# Antibody mutations at the YqfC interface

The target is the sporulation protein YqfC, from the Terrabacteria group. Its site consists mainly of strands, where hydrophobic side chains sit among lysines, together with adjoining loops.

Target sequence: MLNVIDNALRDKNYYVCLYDNCVYIYNYEVIISFGKSSIALKACDKKICISGNDLKIKKLMTKELLIEGDIKSVKYE

Starting antibody Fv: VH: EVQLQQSGPELVKPGASVKMSCKASGYTFTDHLMHWVKQKPGQGLEWIGFIVPQEDLAKYNEKFKGKATLTSDKSSSTAYMELSSLTSKDSAVYYCARLNNDNNVLDYWGQGTTLTVSS VL: DVLMTQTPLSLPVSLGDQASISCRSSQSLSAKNYEPYLEWYLQKPGQSPKLLIYKVDKLYSGVPDRFSGSGSGTDFTLKISRVEAEDLGVYYCFQRERYPLTFGGGTKLEIK

The two are predicted to dock like this:
Amino acid sequence: MLNVIDNALRDKNYYVCLYDNCVYIYNYEVIISFGKSSIALKACDKKICISGNDLKIKKLMTKELLIEGDIKSVKYE
Amino acid sequence: EVQLQQSGPELVKPGASVKMSCKASGYTFTDHLMHWVKQKPGQGLEWIGFIVPQEDLAKYNEKFKGKATLTSDKSSSTAYMELSSLTSKDSAVYYCARLNNDNNVLDYWGQGTTLTVSS
Amino acid sequence: DVLMTQTPLSLPVSLGDQASISCRSSQSLSAKNYEPYLEWYLQKPGQSPKLLIYKVDKLYSGVPDRFSGSGSGTDFTLKISRVEAEDLGVYYCFQRERYPLTFGGGTKLEIK
């Protein structure tokens, strides 16, 4: 039997990790919009909006997105 | 006014490479994504990928990895696409299109660059 | 990949007719807290595609209100209430909900 943590990961969950000057997103589906004050993406059928100042995409991989800048909020749309 | 001016038509031989351009004007080049789209004669549209001009980072349709390389030059407000190892299957019109940050749509398209690969 | 299937492939009409074009996705374009990014484009001969409808049913600026969009899940429709000569060309649906981004195969609107 898969353990509880492994089951959560296998249910295609995404992670949003907030650091001082960046946001890391694992398992994003698509970048919806891109801007210096707001970046929006889709994960698990939901739109997630990252707001701040001087936002830029630092890492853009198949499943990983790293956004740098002065982060103000991370919200569901 | 926003304008995307693409480079002129290309006639090339199989096996060669080609690099085409898309020069943007009328907006801040680094604030918007630039998409690339292929259209074979008399056929539909196929998404190639996009470039993030601020970071010179690209995302590709897996079908075009190894075929297309997307780059940009911030100082000239120009996006580039290089196509390598050309075959007749690469003969098409190629479009650049801006993803407008404000309303999140592909609102302006270049006029297209016609690539003909002939043996 | 999300396959976008358009029907019909060719739609002969008389000017003034209503027209209806269908776009079906192979996977639901699920959007739990927003309207899905499903778009419609018109491409006239020798021109680049032009945006008509975005987010399923929203008219892009400058597009006549005889165009309308509807649908959800896997089934989407573009309607033209009264076809005019400038409406002739090839219509494409386009999804931006999952990579790779994919277009429908096109529907040619032409005179009977």

Residues are numbered sequentially along each chain, not by an antibody scheme. The heavy chain covers target Phe34, Ile57 and Leu60, while the light chain meets target Glu29 to Ile32 and a charged patch of Lys42, Asp45, Lys46 and Lys47. All structures and binding effects here are predicted by computation rather than measured in a laboratory.

## 1. Heavy-chain D31G, light-chain A31L

In the starting design, heavy-chain Asp31 in CDR-H1 forms a salt bridge with target Lys36, and light-chain Ala31 in CDR-L1 grazes target Asp45. When modeled, the pair appears to impair binding.

Glycine gives up the bridge. Leucine rests against target Lys42 and Asp45, but its neighbors lose two backbone hydrogen bonds, suggesting that it displaces the loop.

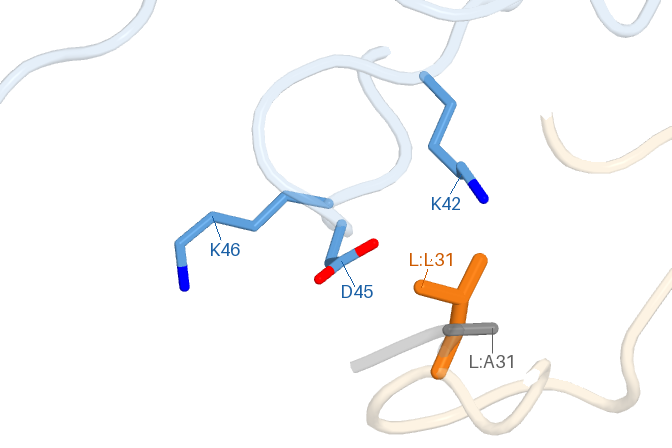
Light-chain A31L, with the old side chain gray, the new one orange, and target Lys42, Asp45 and Lys46 blue. The close-ups each come from a single predicted structure, whose polar contacts are dashed; only those that persist from model to model count as bonds in the text.

## 2. Heavy-chain D31I, light-chain Y37W

Heavy-chain Asp31 pairs with target Lys36, while light-chain Tyr37 in CDR-L1 lies against target Ile32. The predicted verdict is reduced binding relative to the start.

Neither replacement holds a steady contact, so the added hydrophobic surface probably offers nothing in return for the lost interactions.

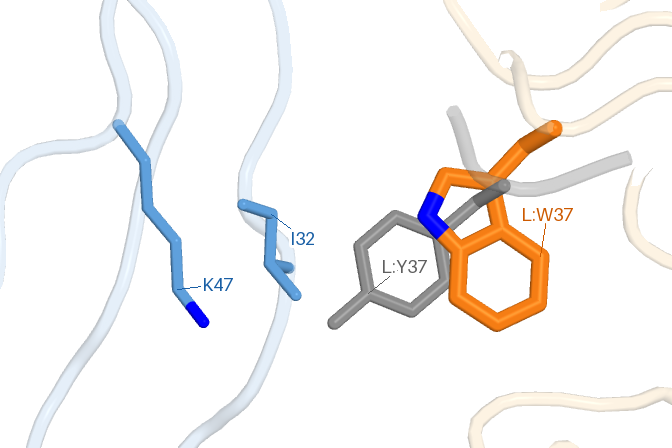
Light-chain Y37W with target Ile32 and Lys47.

## 3. Heavy-chain E55D, light-chain S30R

Heavy-chain Glu55 in CDR-H2 skims target Lys56 and Ile57. Light-chain Ser30 in CDR-L1 touches target Asp45 and makes a backbone hydrogen bond to Lys42. The mutations are expected to leave affinity about the same.

Aspartate hydrogen-bonds to the target Ile57 backbone, and arginine adds a salt bridge with target Asp45. These extra contacts bring no evident benefit, and the start remains the running best.

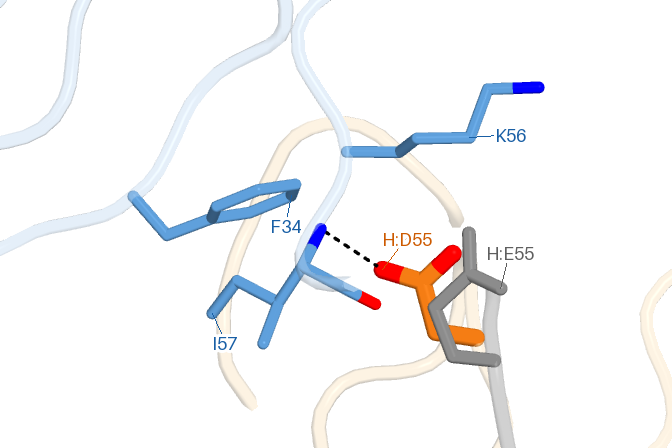
Heavy-chain E55D with target Phe34, Lys56 and Ile57.

## 4. Heavy-chain D31I, light-chain K32Y

Heavy-chain Asp31 bridges to target Lys36. Light-chain Lys32 in CDR-L1 lies along target Asp45 and Lys46, bonding backbone to backbone with the former. This design is predicted to bind far less tightly.

Tyrosine keeps the backbone bond but loses the packing, and neighboring light-chain Asn33 lets go of target Lys46 and Lys47. A loosened CDR-L1 may compound the missing salt bridge.

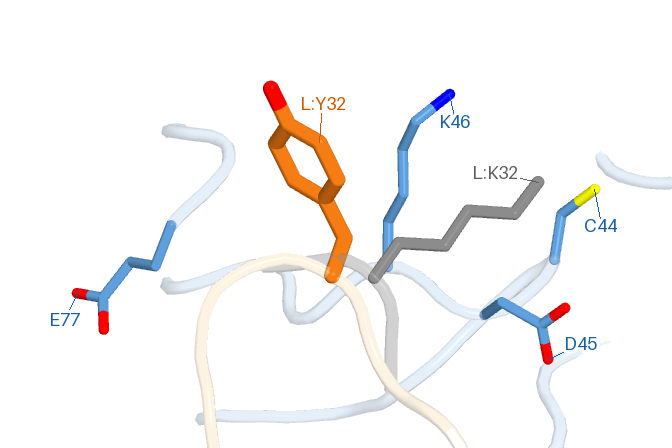
Light-chain K32Y with target Cys44, Asp45, Lys46 and Glu77.

## 5. Heavy-chain V52F, light-chain K32W

Heavy-chain Val52 in CDR-H2 contacts target Phe34 and Ile57, and light-chain Lys32 contacts target Asp45 and Lys46. Per the model, these mutations probably lower affinity sharply.

Phenylalanine loses target Ile57, while tryptophan keeps the backbone bond to target Asp45 but no longer packs there. Both rings may be too bulky for their positions.

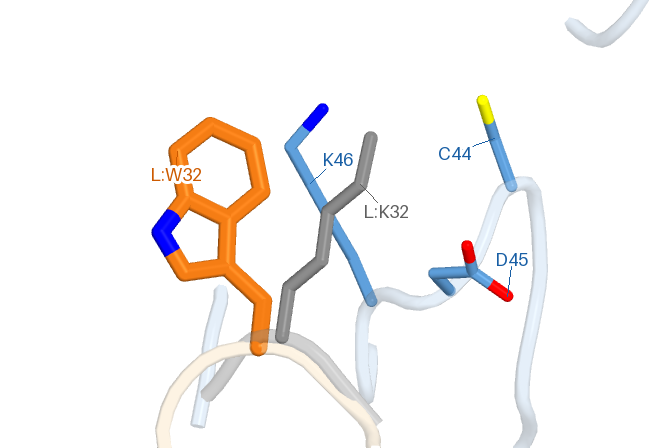
Light-chain K32W with target Cys44, Asp45 and Lys46.

## 6. Heavy-chain L57Y, light-chain S30A

Heavy-chain Leu57 in CDR-H2 sits against target Ile57 and Leu60, and light-chain Ser30 engages target Lys42 and Asp45. The modeled combination appears to weaken binding.

Tyrosine retains the packing and adds a hydrogen bond to the target Lys58 backbone, whereas alanine loses nearly all of serine's contact. The contacts do not settle which mutation is responsible.

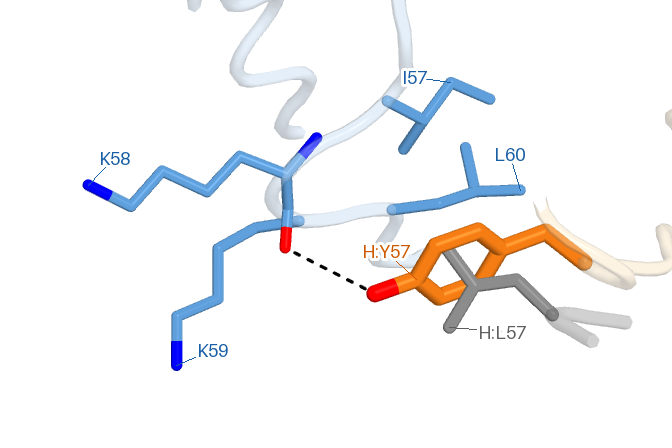
Heavy-chain L57Y with target Ile57, Lys58, Lys59 and Leu60.

## 7. Heavy-chain L33I, light-chain L101P

Heavy-chain Leu33 in CDR-H1 leans on target Phe34, and light-chain Leu101 in CDR-L3 just reaches target Val30. The computed verdict is greatly reduced binding.

The antibody cannot be placed reliably on the target, so its new contacts are unknown. Proline might distort CDR-L3, or isoleucine's branching might fit poorly beside target Phe34.

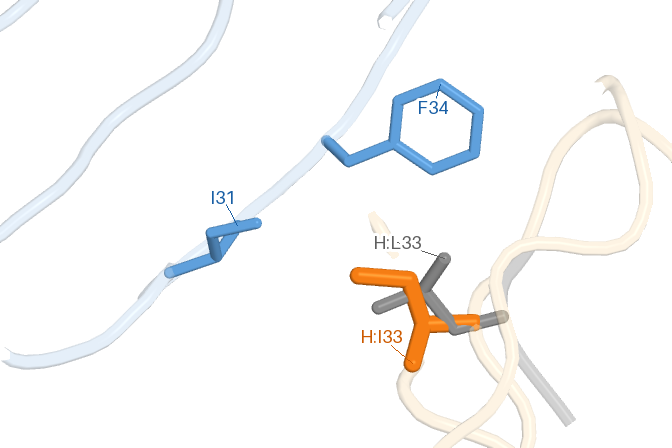
Heavy-chain L33I with target Ile31 and Phe34.

## 8. Light-chain A31P and R96K

Light-chain Ala31 brushes target Asp45, and light-chain Arg96 in CDR-L3 has marginal contact with target Val30 and Ile32. The mutations are expected to raise affinity, and both enter the running best.

Both new residues remain peripheral. A backbone hydrogen bond to target Lys42 passes from light-chain Ser30 to light-chain Glu97, so the benefit may come indirectly from how the loops settle.

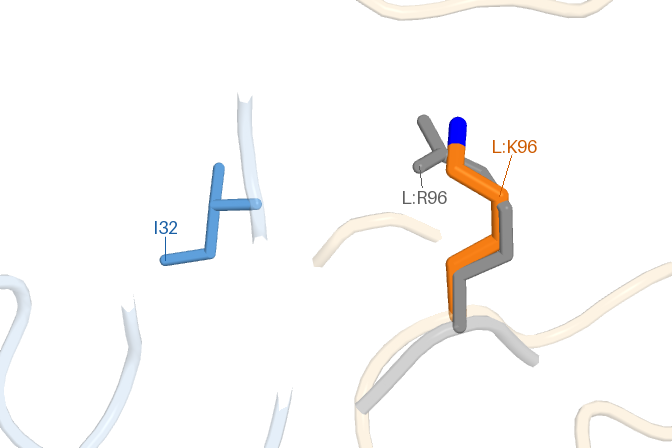
Light-chain R96K with target Ile32.

## 9. Light-chain Y34W and K96Q

Light-chain Tyr34 in CDR-L1 spans target Ile32, Lys46 and Lys47, while light-chain Lys96 grazes target Val30. The pair is predicted to bind much less tightly than design 8.

Glutamine stays peripheral. Tryptophan trades target Ile32 for Lys42, and light-chain Lys32 loses its backbone bond to target Asp45, perhaps because the larger ring shifts CDR-L1.

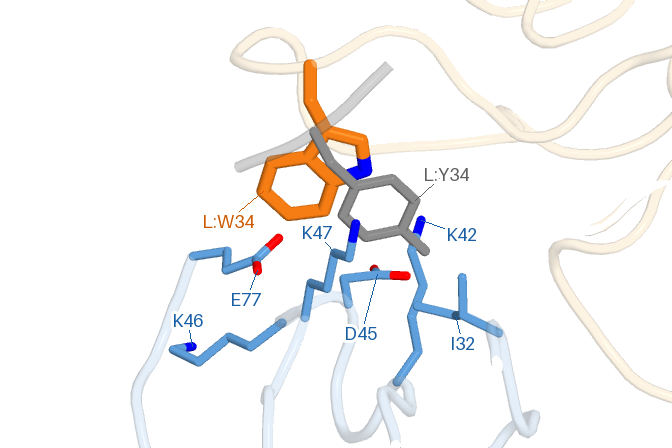
Light-chain Y34W with target Ile32, Lys42, Lys46 and Lys47.

## 10. Heavy-chain A58I, light-chain K96M

Heavy-chain Ala58 in CDR-H2 and light-chain Lys96 only skim target Leu60 and Val30, respectively. Per the model, the mutations probably lower affinity.

Neither replacement gains contact. Elsewhere, heavy-chain Val52 loses target Ile57, and heavy-chain Asn104 exchanges target Ser33 for a bond to the Ile32 backbone, hinting at an indirect effect.

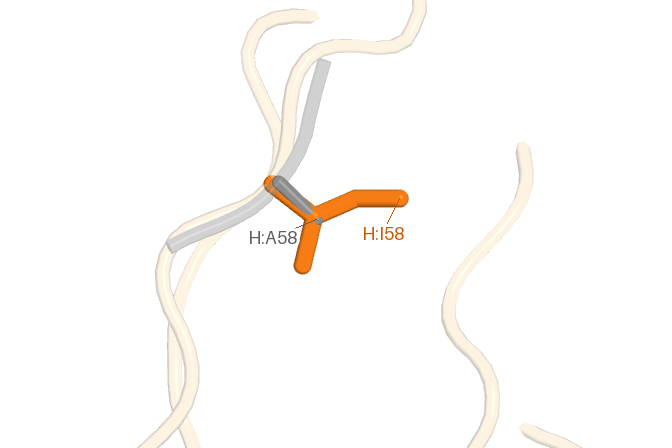
Heavy-chain A58I, with no target residue near enough to draw.

## 11. Heavy-chain N104E, light-chain D57S

Heavy-chain Asn104 in CDR-H3 touches target Ser33, while light-chain Asp57 in CDR-L2 has no stable target contact. When modeled, the pair appears to enhance binding, and both mutations join the running best.

Glutamate lies against target Ile32 and forms a salt bridge with Lys47, plausibly suiting a spot where hydrophobic surface adjoins positive charge. Serine remains out of contact. The gain comes even though heavy-chain Asp31 loses its bridge to target Lys36.

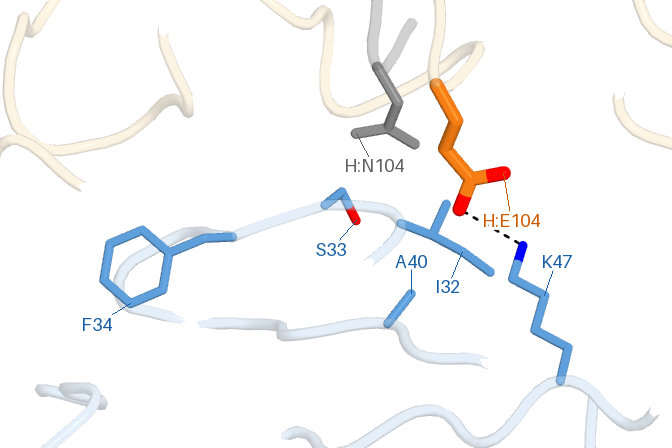
Heavy-chain N104E with target Ile32, Ser33 and Lys47.

## 12. Light-chain E97A and Y99E

In CDR-L3, light-chain Glu97 forms a salt bridge with target Lys42. Light-chain Tyr99 covers target Glu29 and Val30 and hydrogen-bonds to the Ile31 backbone. The predicted verdict is far weaker binding than design 11.

Alanine keeps a backbone bond to target Lys42 but loses the bridge. The new glutamate retains only target Val30 and may be repelled by nearby Glu29.

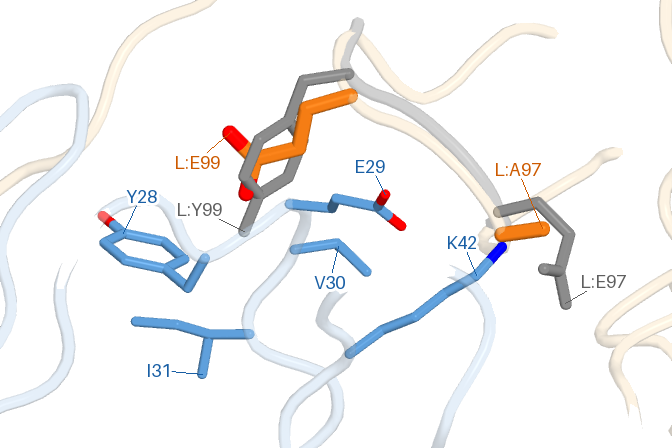
Light-chain Y99E and E97A with target Glu29, Val30, Ile31 and Lys42.

## 13. Light-chain P31A and S57D

These mutations restore two starting residues. Light-chain Pro31 hardly reaches target Asp45, and light-chain Ser57 has no steady partner. The reversions are expected to leave affinity essentially intact.

The restored residues are equally peripheral. This suggests that light-chain R96K and heavy-chain N104E supply most of the earlier gains. Design 11 remains the running best.

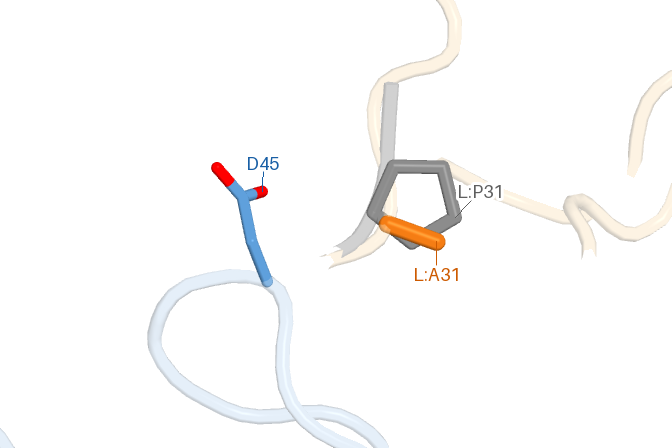
Light-chain P31A with target Asp45.

## 14. Heavy-chain N101Y, light-chain Y34D

Heavy-chain Asn101 in CDR-H3 lightly touches target Ser33 to Gly35, and light-chain Tyr34 now rests on target Lys42, Lys46 and Lys47. The prediction is that this design binds far less tightly.

The new tyrosine settles against target Phe34 and Gly35, but aspartate finds no steady contact. Despite its complementary charge, it may be too short to reach the lysines.

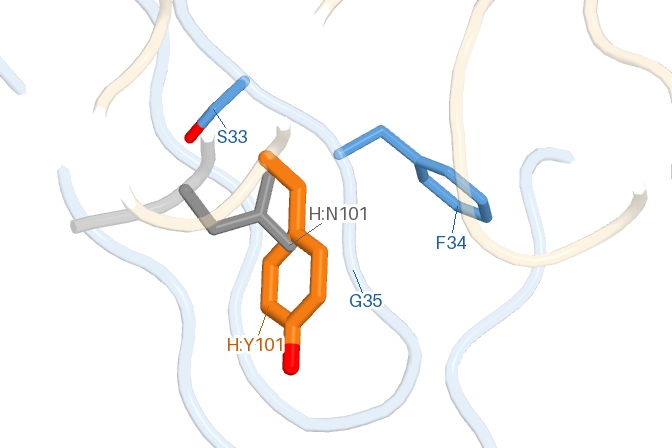
Heavy-chain N101Y with target Ser33, Phe34 and Gly35.

## 15. Light-chain Y34K and Y37R

Light-chain Tyr34 contacts the same target lysines, while light-chain Tyr37 touches target Ile32 and hydrogen-bonds to Lys47. Per the model, the pair probably leaves affinity about level, and neither mutation is kept.

Lysine makes no steady contact, and arginine holds target Ile32 despite the like charge of Lys47. New hydrogen bonds to target Phe34 and Lys42 elsewhere may compensate. Lost tyrosine packing alone therefore seems unlikely to explain design 14.

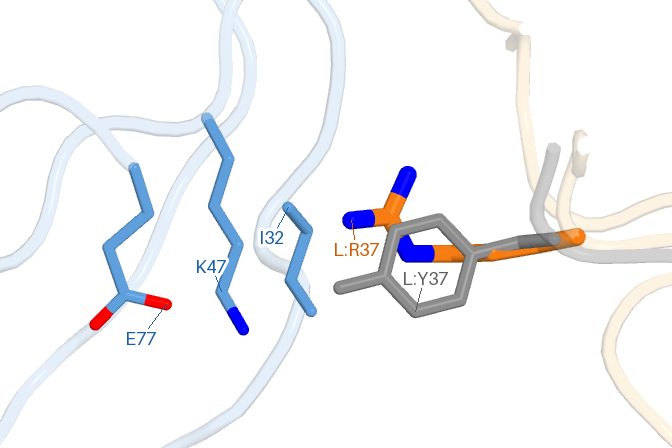
Light-chain Y37R with target Ile32, Lys47 and Glu77.

## 16. Light-chain R98K and Y99E

Light-chain Arg98 in CDR-L3 sits near the like-charged target Lys42, and light-chain Tyr99 engages target Glu29 to Ile31. As modeled, these mutations appear to impair binding.

Lysine gains a salt bridge with target Asp45, but glutamate loses the ring's packing and hydrogen bond. Together with design 12, this points to Y99E as the likely liability, although it is never tested alone.

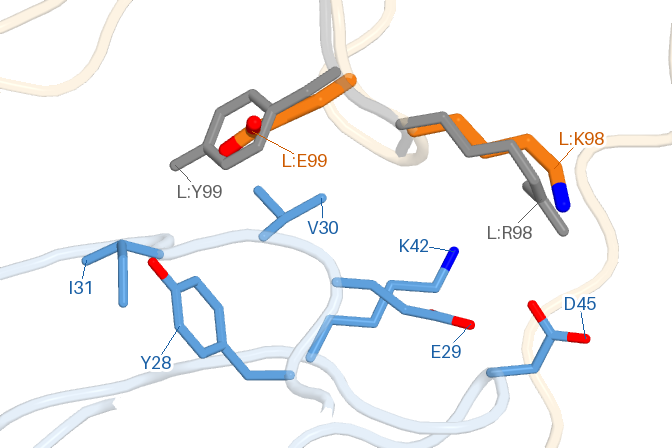
Light-chain Y99E and R98K with target Glu29, Val30, Ile31, Lys42 and Asp45.

## 17. Heavy-chain H32M and A58Y

Heavy-chain His32 in CDR-H1 brushes target Phe34, and heavy-chain Ala58 brushes target Leu60. The computed verdict is reduced binding.

Both replacements remain marginal, and the contacts offer no clear explanation. As in design 10, extra bulk at heavy-chain position 58 may be unwelcome.

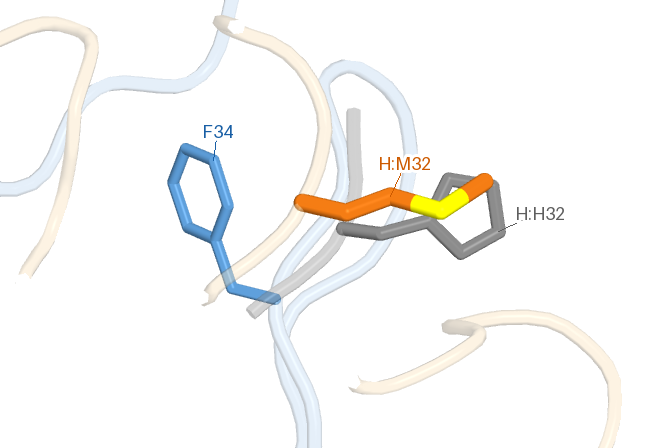
Heavy-chain H32M with target Phe34.

## 18. Heavy-chain E55L, light-chain Y37Q

Heavy-chain Glu55 now lies against target Lys56 and Ile57, and light-chain Tyr37 engages target Ile32 and Lys47. The mutations are expected to leave affinity roughly unchanged and are not carried forward.

Leucine moves to target Lys58, while glutamine keeps target Ile32 without the Lys47 hydrogen bond. That bond seems dispensable, or new contacts from heavy-chain Gln54 may offset its loss.

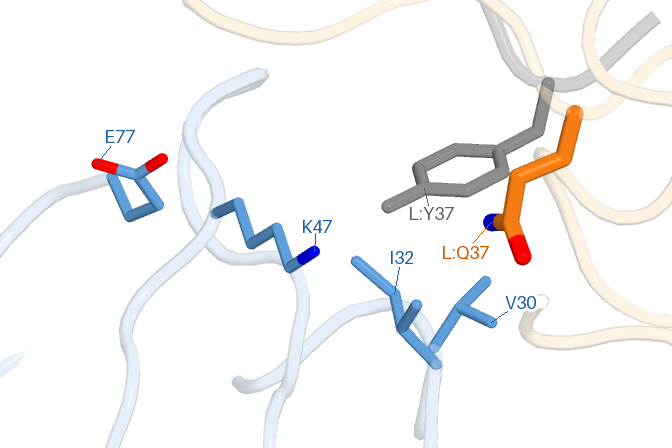
Light-chain Y37Q with target Val30, Ile32, Lys47 and Glu77.

## The overall best and what YqfC favors

Design 11 is the overall best and is predicted to bind far better than the start. It carries heavy-chain N104E and light-chain A31P, D57S and R96K.

Final sequence: VH: EVQLQQSGPELVKPGASVKMSCKASGYTFTDHLMHWVKQKPGQGLEWIGFIVPQEDLAKYNEKFKGKATLTSDKSSSTAYMELSSLTSKDSAVYYCARLNNDNEVLDYWGQGTTLTVSS VL: DVLMTQTPLSLPVSLGDQASISCRSSQSLSPKNYEPYLEWYLQKPGQSPKLLIYKVSKLYSGVPDRFSGSGSGTDFTLKISRVEAEDLGVYYCFQKERYPLTFGGGTKLEIK

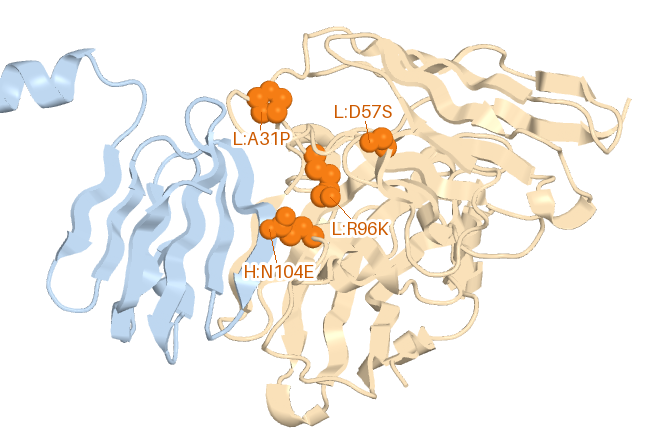
The final complex, with the target pale blue, the binder pale orange and side chains that differ from the start as orange spheres.

The predictions favor glutamates that reach target lysines: heavy-chain Glu104 for Lys47 and light-chain Glu97 for Lys42. They also favor aliphatic heavy-chain Leu33, Val52 and Leu57 over target Phe34, Ile57 and Leu60, aromatic light-chain Tyr99 along target Glu29 to Ile31, and light-chain Lys32 beside target Asp45. Lysine is preferred at light-chain position 96 despite little direct contact. Heavy-chain position 55 appears tolerant, as does light-chain position 37 when contact with target Ile32 survives.

Because mutations come in pairs, individual liabilities remain inferences. In the light chain, the predictions disfavor aromatics at position 32, tryptophan or aspartate at 34, glutamate at 99 and proline at 101. In the heavy chain, they favor keeping Asp31 and avoiding added bulk at positions 52 and 58.